# Editing a minibinder against a bacterial inorganic diphosphatase

The surface this binder covers is a patchwork of strands, loops and a short stretch of helix, where many acidic side chains mingle with basic and aromatic ones. It belongs to an inorganic diphosphatase from Bacillota, an enzyme that splits pyrophosphate into phosphate.

Target sequence: MTSKQSIQKTQLSKTKKHTLKVTIDRPIGYTDKFGNVYPLNYGFVEGVIGGDGEEQDVYVLSRKISEPIDTFQGDLIAVITRNDDVEDKWVVAAPNENFTIEEIREKVHFIEQYFDSEIKLI

Starting design, a three-helix minibinder of 63 residues: QVSRRLLRALGIRRSEYLAFINKHAQELAAAGYSPEAVERIVAEAKRAMTEYFESERRRLLAQ

Backbone model:
Amino acid sequence: MTSKQSIQKTQLSKTKKHTLKVTIDRPIGYTDKFGNVYPLNYGFVEGVIGGDGEEQDVYVLSRKISEPIDTFQGDLIAVITRNDDVEDKWVVAAPNENFTIEEIREKVHFIEQYFDSEIKLI
Amino acid sequence: QVSRRLLRALGIRRSEYLAFINKHAQELAAAGYSPEAVERIVAEAKRAMTEYFESERRRLLAQ
């Protein structure tokens, strides 16, 4: 009984603790200088410093938003670690939406295909 | 502080440049270049990448 209640509390607390506001600087359709076209909204969390000394980069996932946006608020659902880079990337999803590791991998493949990376669910 | 925000405004992220280098390395390997040749090319490209971002940071701070 205690262990079941503890699991429920941990899951609720974990969900509430990971809500983030993302500033988008690579909206859907953005073409970078190397020819990559962003199929999702991508940006950063202000004030959180990543492994490269710059603000923490974030992939935004949503089943409902298919247009370019300037900001997004959602839940941290995964971390992408790269064995061949100093940076991790975060995955933030719309509230009440769930994504499997395979769905995340498919969405981020456009860039992550060039790295030795692993996806870890939060 | 200011240099980080200005570097983001340049429209090139370090991760995008590094992905380009890794893509090229994969293409060279697939074309049959030796691991040693690919490694040398990648190392030179990474040095160029580092110099580019240091140069851009220095330029933006001087404005």
């Amino acid at each position: 009984m205690t262990s079941k209640q503890s699991i429920q509390k941990t899951q609720l607390s974990k969900t509430k603790k990971h809500t983030l506001k993302v500033t988008i600087d690579r909206p859907i359709g953005y073409t970078d200088k190397f020819g990559n076209v962003y199929p999702l909204n991508y940006g950063f969390v202000e004030g959180v410093i990543g492994g490269d000394g710059e603000e923490q980069d974030v992939y935004v996932l949503s089943r409902k938003i298919s247009e370019p946006i300037d900001t997004f608020q959602g839940d941290l659902i995964a971390v992408i670690t790269r064995n061949d880079d100093v940076e991790d990337k975060w995955v933030v999803a719309a509230p009440n939406e769930n994504f499997t590791i395979e769905e995340i991998r498919e969405k981020v493949h456009f860039i992550e295909q060039y790295f030795d990376s692993e996806i870890k669910l939060i | 502080q200011v240099s980080r925000r200005l570097l983001r405004a340049l429209g090139i992220r370090r991760s995008e440049y590094l992905a380009f280098i890794n893509k090229h390395a994969q293409e060279l390997a697939a074309a049959g270049y030796s691991p040693e040749a690919v490694e040398r090319i990648v190392a030179e490209a990474k040095r160029a990448m580092t110099e580019y971002f240091e140069s851009e940071r220095r330029r933006l701070l001087a404005q």

Every structure here is computed, and every verdict on binding comes from assessing those modelled interfaces, with nothing measured. Each candidate edits the best design so far, called the reference, and is compared with it.

## Candidate 1

Binder Arg8, in helix 1, forms a salt bridge with target Asp57 and rests against Phe44 and Glu55. The backbone of loop residue Gly11 hydrogen-bonds to target Arg26, while Arg14 in helix 2 grazes target Asp52 and Glu87. What follows from R8F, G11Q and R14H?

Prediction: The candidate is predicted to bind far worse, and the model cannot place it reliably. Losing positive charge beside an acidic surface is a plausible cause, though no single edit can be blamed.

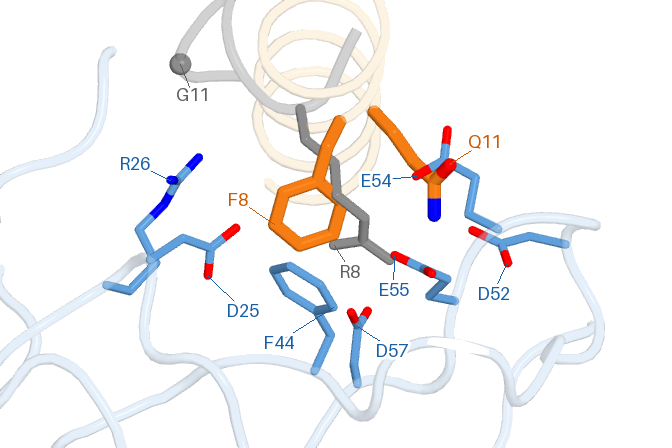
R8F and G11Q overlaid on the reference pose near target Arg26, Phe44 and Asp57, with old side chains gray, new ones orange and target residues blue. Throughout, dashed lines are the polar contacts of just the one model drawn; some don't hold up in repeat predictions, and the text doesn't count them.

## Candidate 2

Binder Gln26, in helix 2, brushes target Gln113 and Tyr114. What if Q26E joins G11Q and R14Q, which replace the glycine bonded to target Arg26 and the loosely engaged arginine?

Prediction: Worse binding is expected. The pose shifts, with Gln11 hydrogen-bonding to target Glu87, Glu26 meeting target Tyr114 and Gln14 finding no lasting partner. Binder Arg13 loses its salt bridge to target Asp25, which may outweigh the gains.

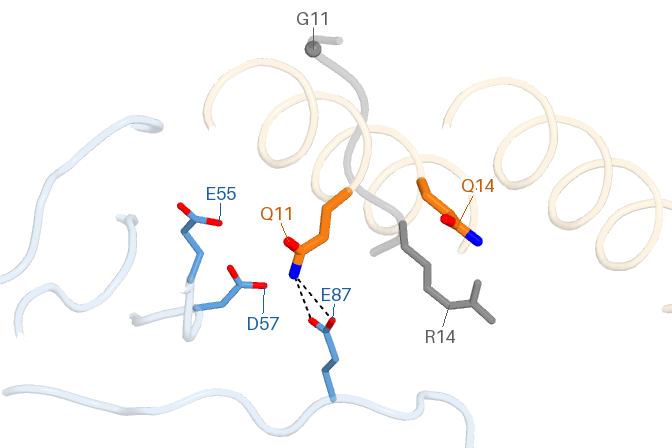
G11Q and R14Q near target Glu55, Asp57 and Glu87, with the old binder overlaid on the new pose.

## Candidate 3

Binder Ser15, in helix 2, hydrogen-bonds to target Arg82. How does a negative charge fare here, with S15D alone?

Prediction: This design is predicted to bind better and becomes the reference. Asp15 forms salt bridges with target Arg82 and Lys89 and a hydrogen bond with Tyr42. The target's Asp57, Asp85 and Glu87 lie close, but direct pairing with the basic residues apparently outweighs their repulsion.

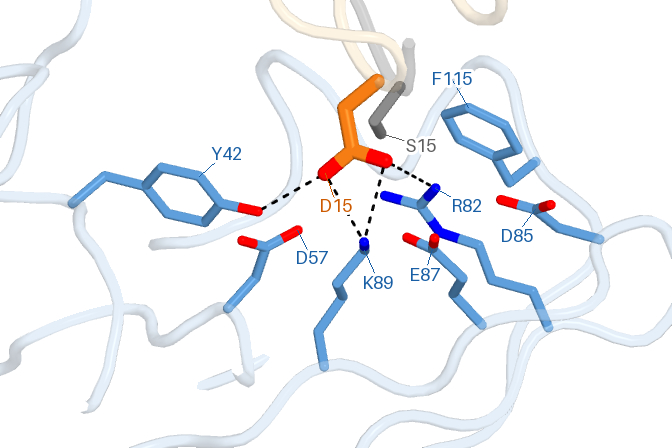
S15D among target Tyr42, Arg82, Lys89 and neighbouring acidic residues.

## Candidate 4

Binder Asp15 now pairs with target Arg82 and Lys89, Tyr17 in helix 2 leans on target Phe34, and the terminal Gln1 has no steady partner. What do Q1Y, D15W and Y17M do?

Prediction: Modelled binding is far worse. Trp15 lies against target Tyr38, Tyr42, Lys89 and Ile111, Met17 keeps the contact with target Phe34, and Tyr1 stays free. The added packing probably cannot replace the aspartate's salt bridges.

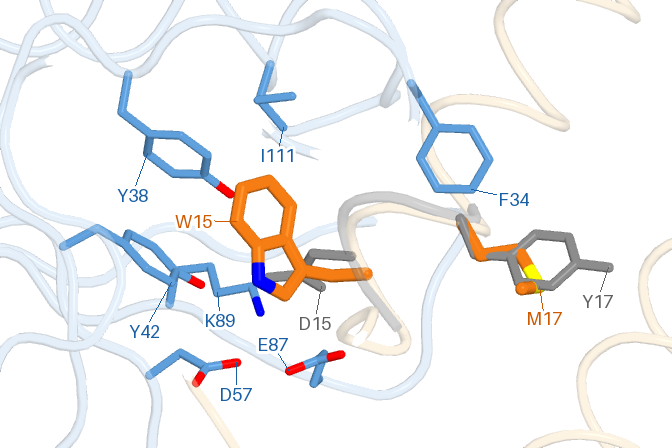
D15W and Y17M with target Phe34, Tyr38, Tyr42 and Lys89.

## Candidate 5

Binder Ile12, in the loop after helix 1, touches target Lys33, and Tyr17 still leans on target Phe34. Where do I12L and Y17Q lead?

Prediction: The pair is predicted to bind better, and both edits enter the reference. In a shifted pose, Leu12 and binder Glu16 settle against target Arg26, binder Arg8 bonds to the backbone of target Gly43, and Gln17 only skims Phe34. The new seating may explain the gain, but neither edit is tested alone.

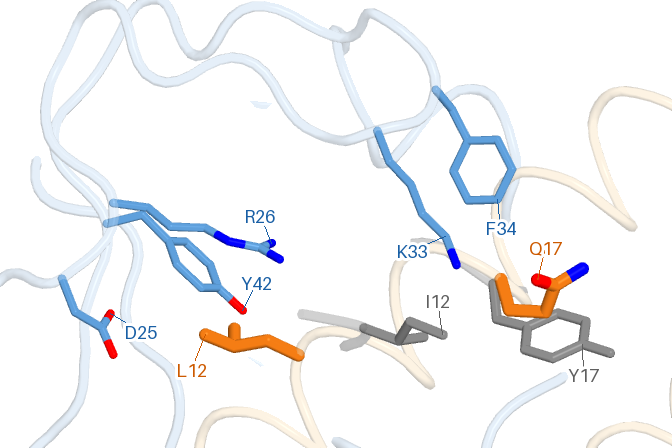
I12L and Y17Q near target Arg26, Lys33 and Phe34, with the old binder overlaid on the new pose.

## Candidate 6

Neither Leu10 in the binder's helix 1 nor Phe53 in its helix 3 steadily touches the target. Do L10H and F53L matter?

Prediction: Together they are predicted to bind worse. The His10 backbone bonds to target Lys33 and Leu53 remains unengaged, while binder Arg8 leaves target Phe44 and Leu12 leaves target Arg26. The effect may be indirect, arising from how the helices pack.

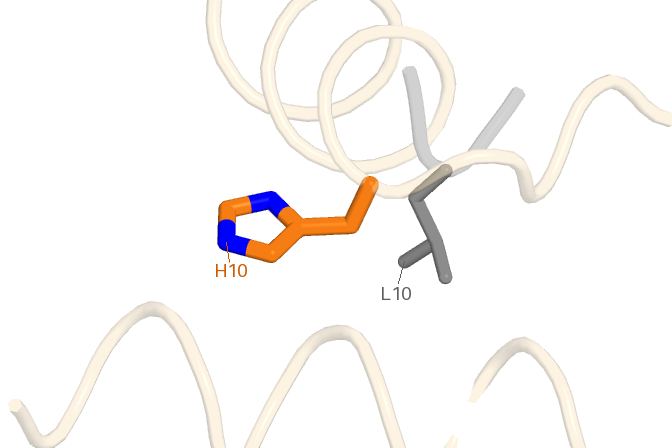
L10H, with the old binder overlaid on the new pose and no target residue near enough to draw.

## Candidate 7

Binder Arg4, in helix 1, pairs with target Glu55, Arg14 now pairs with target Asp85 and Glu87, and Gln17 skims target Phe34. What comes of R4L, R14K and Q17V?

Prediction: Computed binding is worse. The pose moves, Leu4 has no partner, Lys14 turns to target Glu54, and Val17 rests on target Phe34. Giving up the arginines' salt bridges likely costs more than these contacts return.

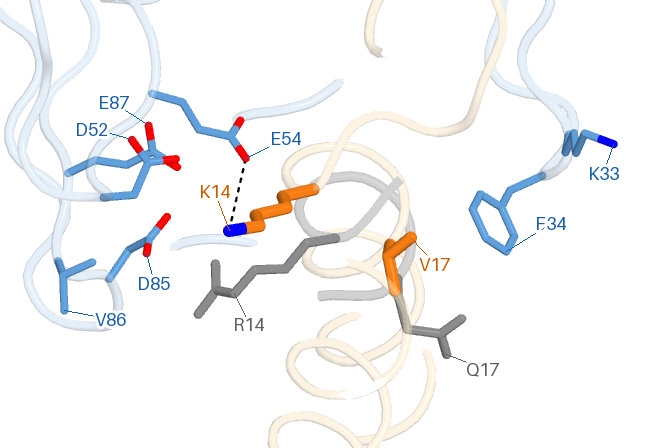
R14K and Q17V with target Phe34, Glu54, Asp85 and Glu87.

## Candidate 8

Along the binder's helix 2, Phe20 meets target Phe34, while Asn22 and Lys23 lie against target Tyr114, the asparagine also bonding to its backbone. How do F20Y, N22M and K23I fare?

Prediction: They are predicted to bind far worse, and no trustworthy arrangement of the complex emerges. Methionine cannot reproduce an amide's hydrogen bonding, which is one possible cause, but there are no contacts to check it against.

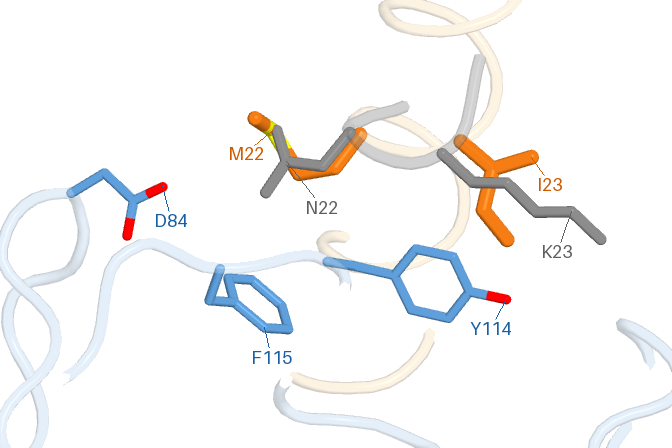
N22M and K23I beside target Asp84, Tyr114 and Phe115.

## Candidate 9

Ala43 and Phe53 both sit in the binder's helix 3, without lasting target contacts. What is the effect of A43E with F53L?

Prediction: Far worse binding is predicted. Neither new residue engages the target, yet binder Leu12 and Glu16 stop packing against target Arg26. Contacts at the edited sites do not explain the result, and a change within the helical bundle is only a guess.

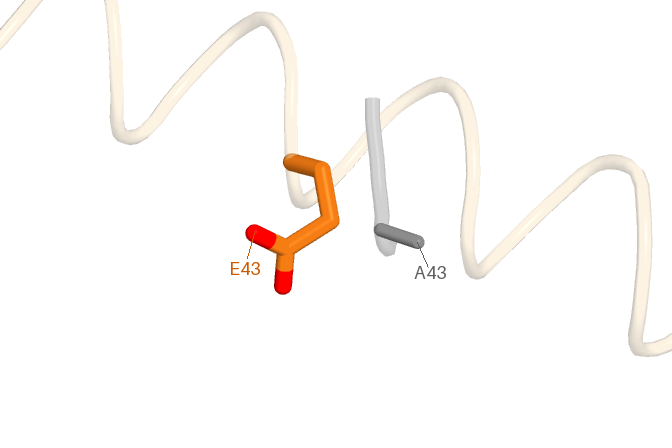
A43E, with no target residue close enough to show.

## Candidate 10

Binder Ala19, in helix 2, nestles against target Tyr114 and Phe115, and Arg57 in helix 3 pairs with target Glu54. What happens with A19W and R57H?

Prediction: This candidate is predicted to bind far worse. Trp19 reaches target Asn36, Ile111 and Tyr114 but leaves Phe115, the pose shifts, and His57 makes no salt bridge. The large ring may displace helix 2, although the lost charge pair could also contribute.

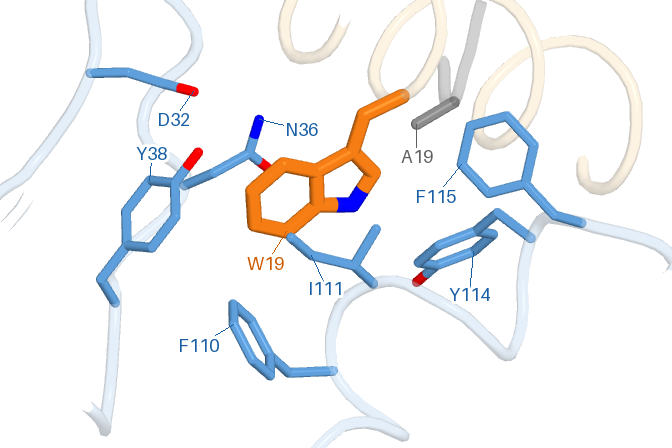
A19W among target Asn36, Ile111, Tyr114 and Phe115.

## Candidate 11

Binder Leu12 rests on target Arg26, and Gln17 lightly touches target Phe34. How does the interface respond to L12F and Q17D?

Prediction: Binding is expected to be worse. Phe12 contacts target Arg26 and Tyr42, and Asp17 forms a salt bridge with target Lys33. Binder Glu16 loses its packing against Arg26, but the contacts otherwise offer little explanation, a reminder that added interactions need not improve a design.

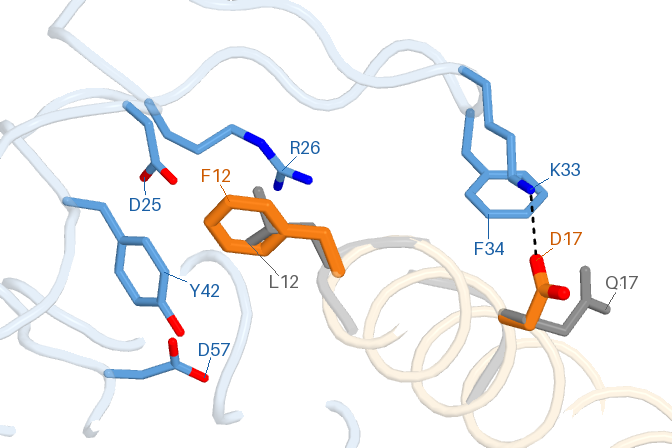
L12F and Q17D with target Arg26, Lys33, Phe34 and Tyr42.

## Candidate 12

In the reference, binder Leu10, loop residue Arg13 and Glu39 in helix 3 all lack steady target partners. What do L10H and the charge reversals R13D and E39R bring?

Prediction: Predicted binding is about the same, so the reference stays. Asp13 grazes target Arg26, while His10 and Arg39 remain free. As the pose shifts, binder Arg4 gains a salt bridge to target Asp57 and Arg8 leaves target Gly43 and Phe44, changes that may cancel.

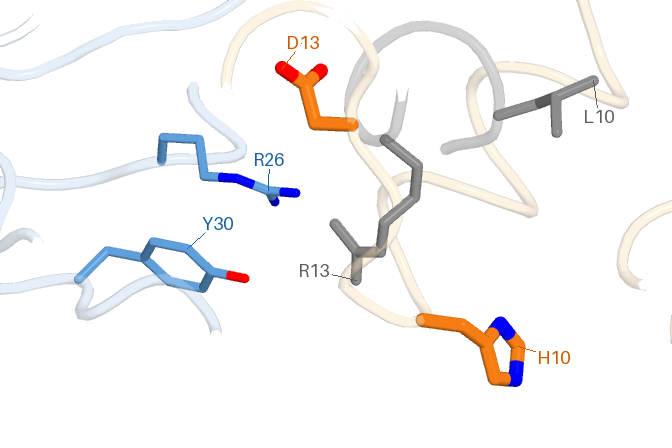
R13D and L10H near target Arg26 and Tyr30.

## Candidate 13

Binder Arg8 pairs with target Asp25 and Asp57, Arg14 pairs with target Asp85 and Glu87, and Leu12 touches target Arg26. What results from R8N, L12F and R14Q?

Prediction: The design is predicted to bind far worse. Asn8 hydrogen-bonds to target Asp25, but Phe12 and Gln14 hold no steady contact. The shorter, neutral amides probably lack both the reach and the charge to engage these acidic patches as arginine does.

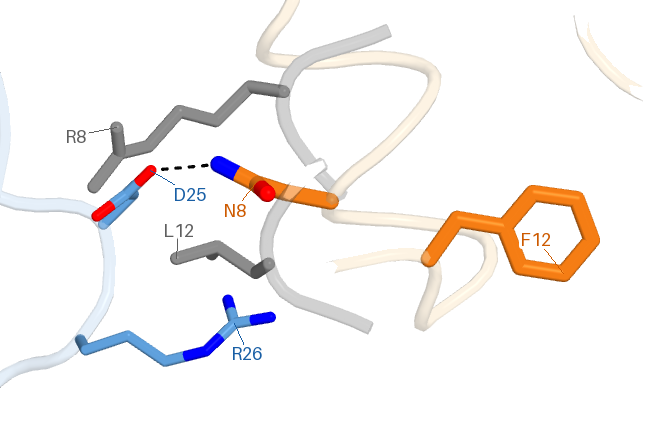
R8N and L12F near target Asp25 and Arg26, with the old binder overlaid on the new pose.

## Candidate 14

Binder Asp15 bridges target Arg82 and Lys89, and Gln26 bonds to the backbone of target Gln113. What about D15H with Q26Y?

Prediction: Modelled binding turns out far worse. In a shifted pose, His15 hydrogen-bonds to target Tyr38, Tyr42 and Arg82, and Tyr26 lies on target Tyr114. As with tryptophan, a ring at position 15 finds neighbours but seems a poor substitute for a compact negative charge.

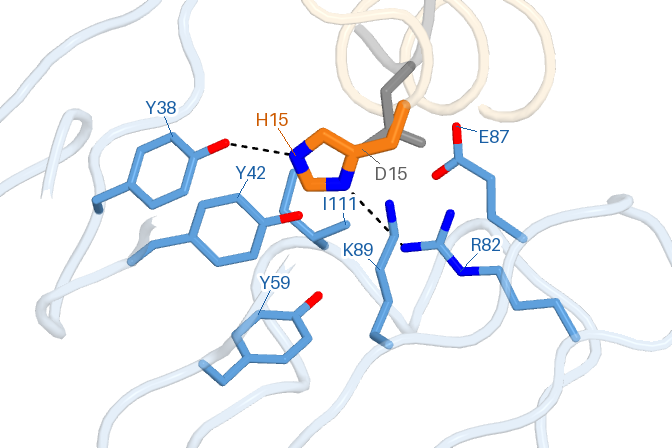
D15H among target Tyr38, Tyr42, Arg82 and Lys89.

## Candidate 15

Binder Arg4 forms a salt bridge with target Glu55, and Leu12 sits against target Arg26. What if R4N is combined with L12I, restoring the original isoleucine?

Prediction: The combination is predicted to bind far worse. Asn4 touches target Glu54 without a charge pair, and Ile12 returns to target Lys33 as the loop regains contacts seen at the start. Either the missing charge or the altered seating could be responsible.

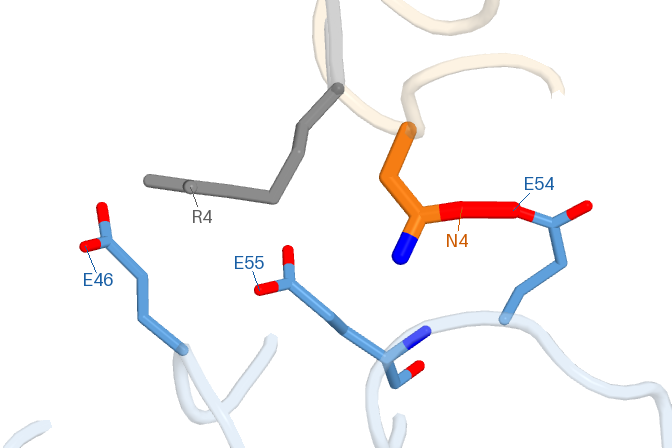
R4N beside target Glu46, Glu54 and Glu55.

## Candidate 16

Binder Phe53, which has no steady target contact, has so far changed only alongside other residues. What does F53L do alone?

Prediction: By itself it is predicted to bind far worse. Leu53 also stays off the target, yet binder Arg8, Leu12 and Glu16 lose packing contacts, suggesting that the ring supports the binder's shape. This edit may account for candidates 6 and 9, although the milder decline in candidate 6 implies that context matters.

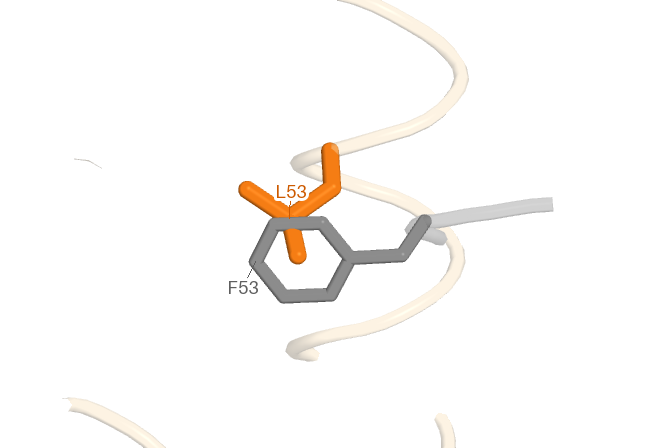
F53L, with no target residue within drawing range.

## Candidate 17

Binder Leu10, Arg13 and, in helix 3, Val42 make no lasting contact with the target. How do L10H, R13S and V42A compare with the reference?

Prediction: Better binding is predicted, and all three edits are carried forward. Ser13 merely brushes target Arg26, and His10 and Ala42 stay unengaged. Elsewhere, binder Arg4 bonds to the backbone of target Glu55 and Arg5 settles on target Phe44 and Glu46, while Arg8 and Leu12 lose some contacts. The benefit appears indirect and cannot be assigned to one edit.

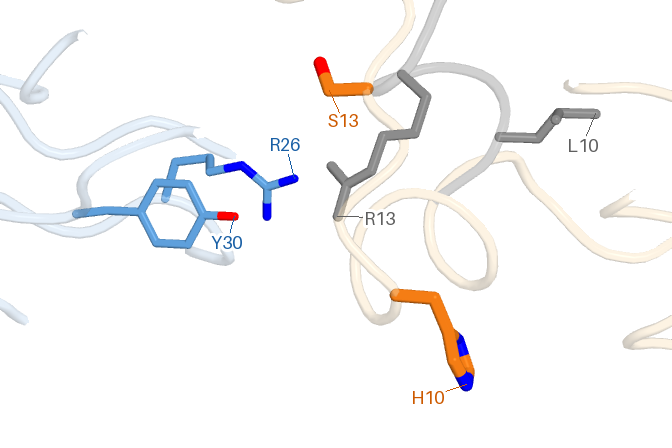
R13S and L10H near target Arg26 and Tyr30.

## Candidate 18

Binder Arg4 now pairs with target Asp52, Asp57 and Glu87. Glu16 forms a salt bridge with target Arg26 and a hydrogen bond with Tyr38, and Leu18, also in helix 2, touches target Phe115. What do R4F, E16I and L18W produce?

Prediction: This set is predicted to bind far worse. Phe4 lies against target Phe44, Glu54 and Glu55, Ile16 against target Arg26, Asp32 and Phe34, and Trp18 against target Phe115. Covering charged groups with nonpolar side chains, while removing their partners, is the likely cost.

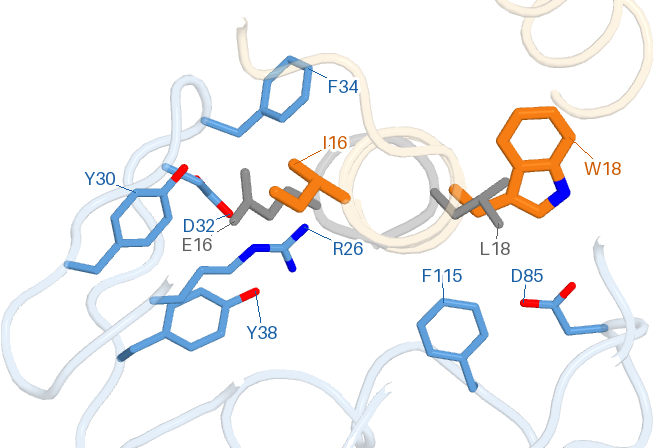
E16I and L18W with target Arg26, Phe34, Tyr38 and Phe115.

## Candidate 19

Binder Asp15 pairs with target Arg82 and Lys89 and hydrogen-bonds to Tyr42. What happens when D15E keeps the charge and lengthens the side chain by one carbon?

Prediction: Computed binding is far worse. Glu15 retains the salt bridges but loses the bond to target Tyr42 and approaches the target's acidic Glu112. Binder Glu16 also stops packing against target Tyr38. The site evidently depends on length as well as charge.

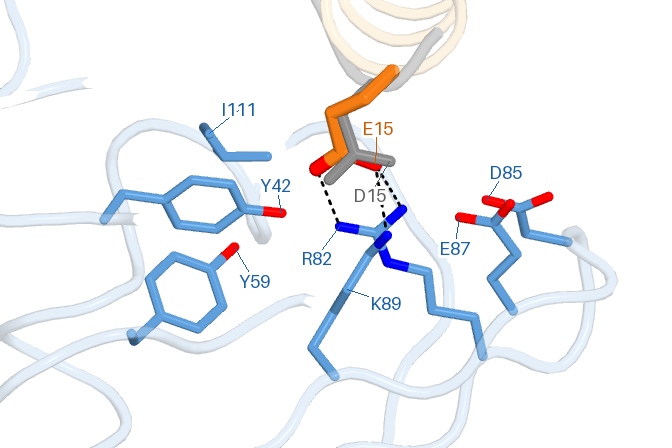
D15E among target Tyr42, Arg82, Glu87 and Lys89.

## The resulting design

Candidate 17 is the best overall, carrying L10H, I12L, R13S, S15D, Y17Q and V42A. It is predicted to bind far better than the starting design, and its interface is modelled with confidence.

Final sequence: QVSRRLLRAHGLSRDEQLAFINKHAQELAAAGYSPEAVERIAAEAKRAMTEYFESERRRLLAQ

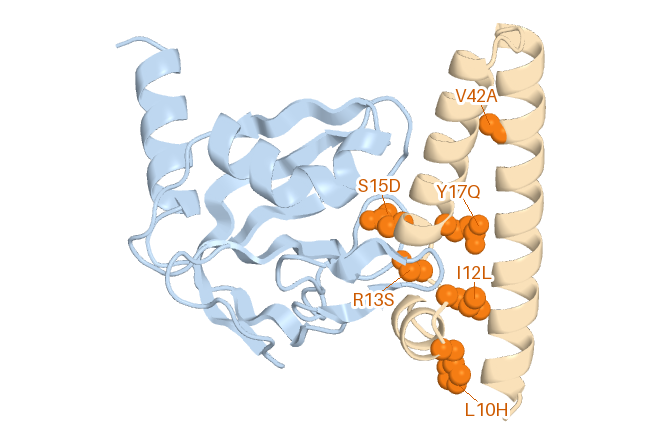
The whole final complex, with the target pale blue, the binder pale orange and side chains that differ from the start as orange spheres.

## What this target wants from a binder

The predictions favor charges matched to their immediate neighbours. Arginines at binder positions 4, 5, 8 and 14 reach the target's acidic Asp25, Glu46, Asp52, Asp57, Asp85 and Glu87. Aspartate at position 15 fits target Arg82, Lys89 and Tyr42, and it is the best-supported choice, since single edits favor it over both serine and glutamate. Beside it, binder Glu16 engages target Arg26 and Tyr38.

The rest of helix 2 covers aromatic residues. Binder Gln17 and Phe20 meet target Phe34, while Leu18, the small Ala19, Asn22 and Lys23 line target Tyr114 and Phe115. Evidence for these positions, as for the arginines and Glu16, comes from modelled contacts and combined edits, so it is less certain.

The predictions argue against neutralizing the interface arginines, enlarging positions 15 or 19, and trading salt bridges for nonpolar bulk. They also favor keeping binder Phe53, which matters even without a steady contact of its own.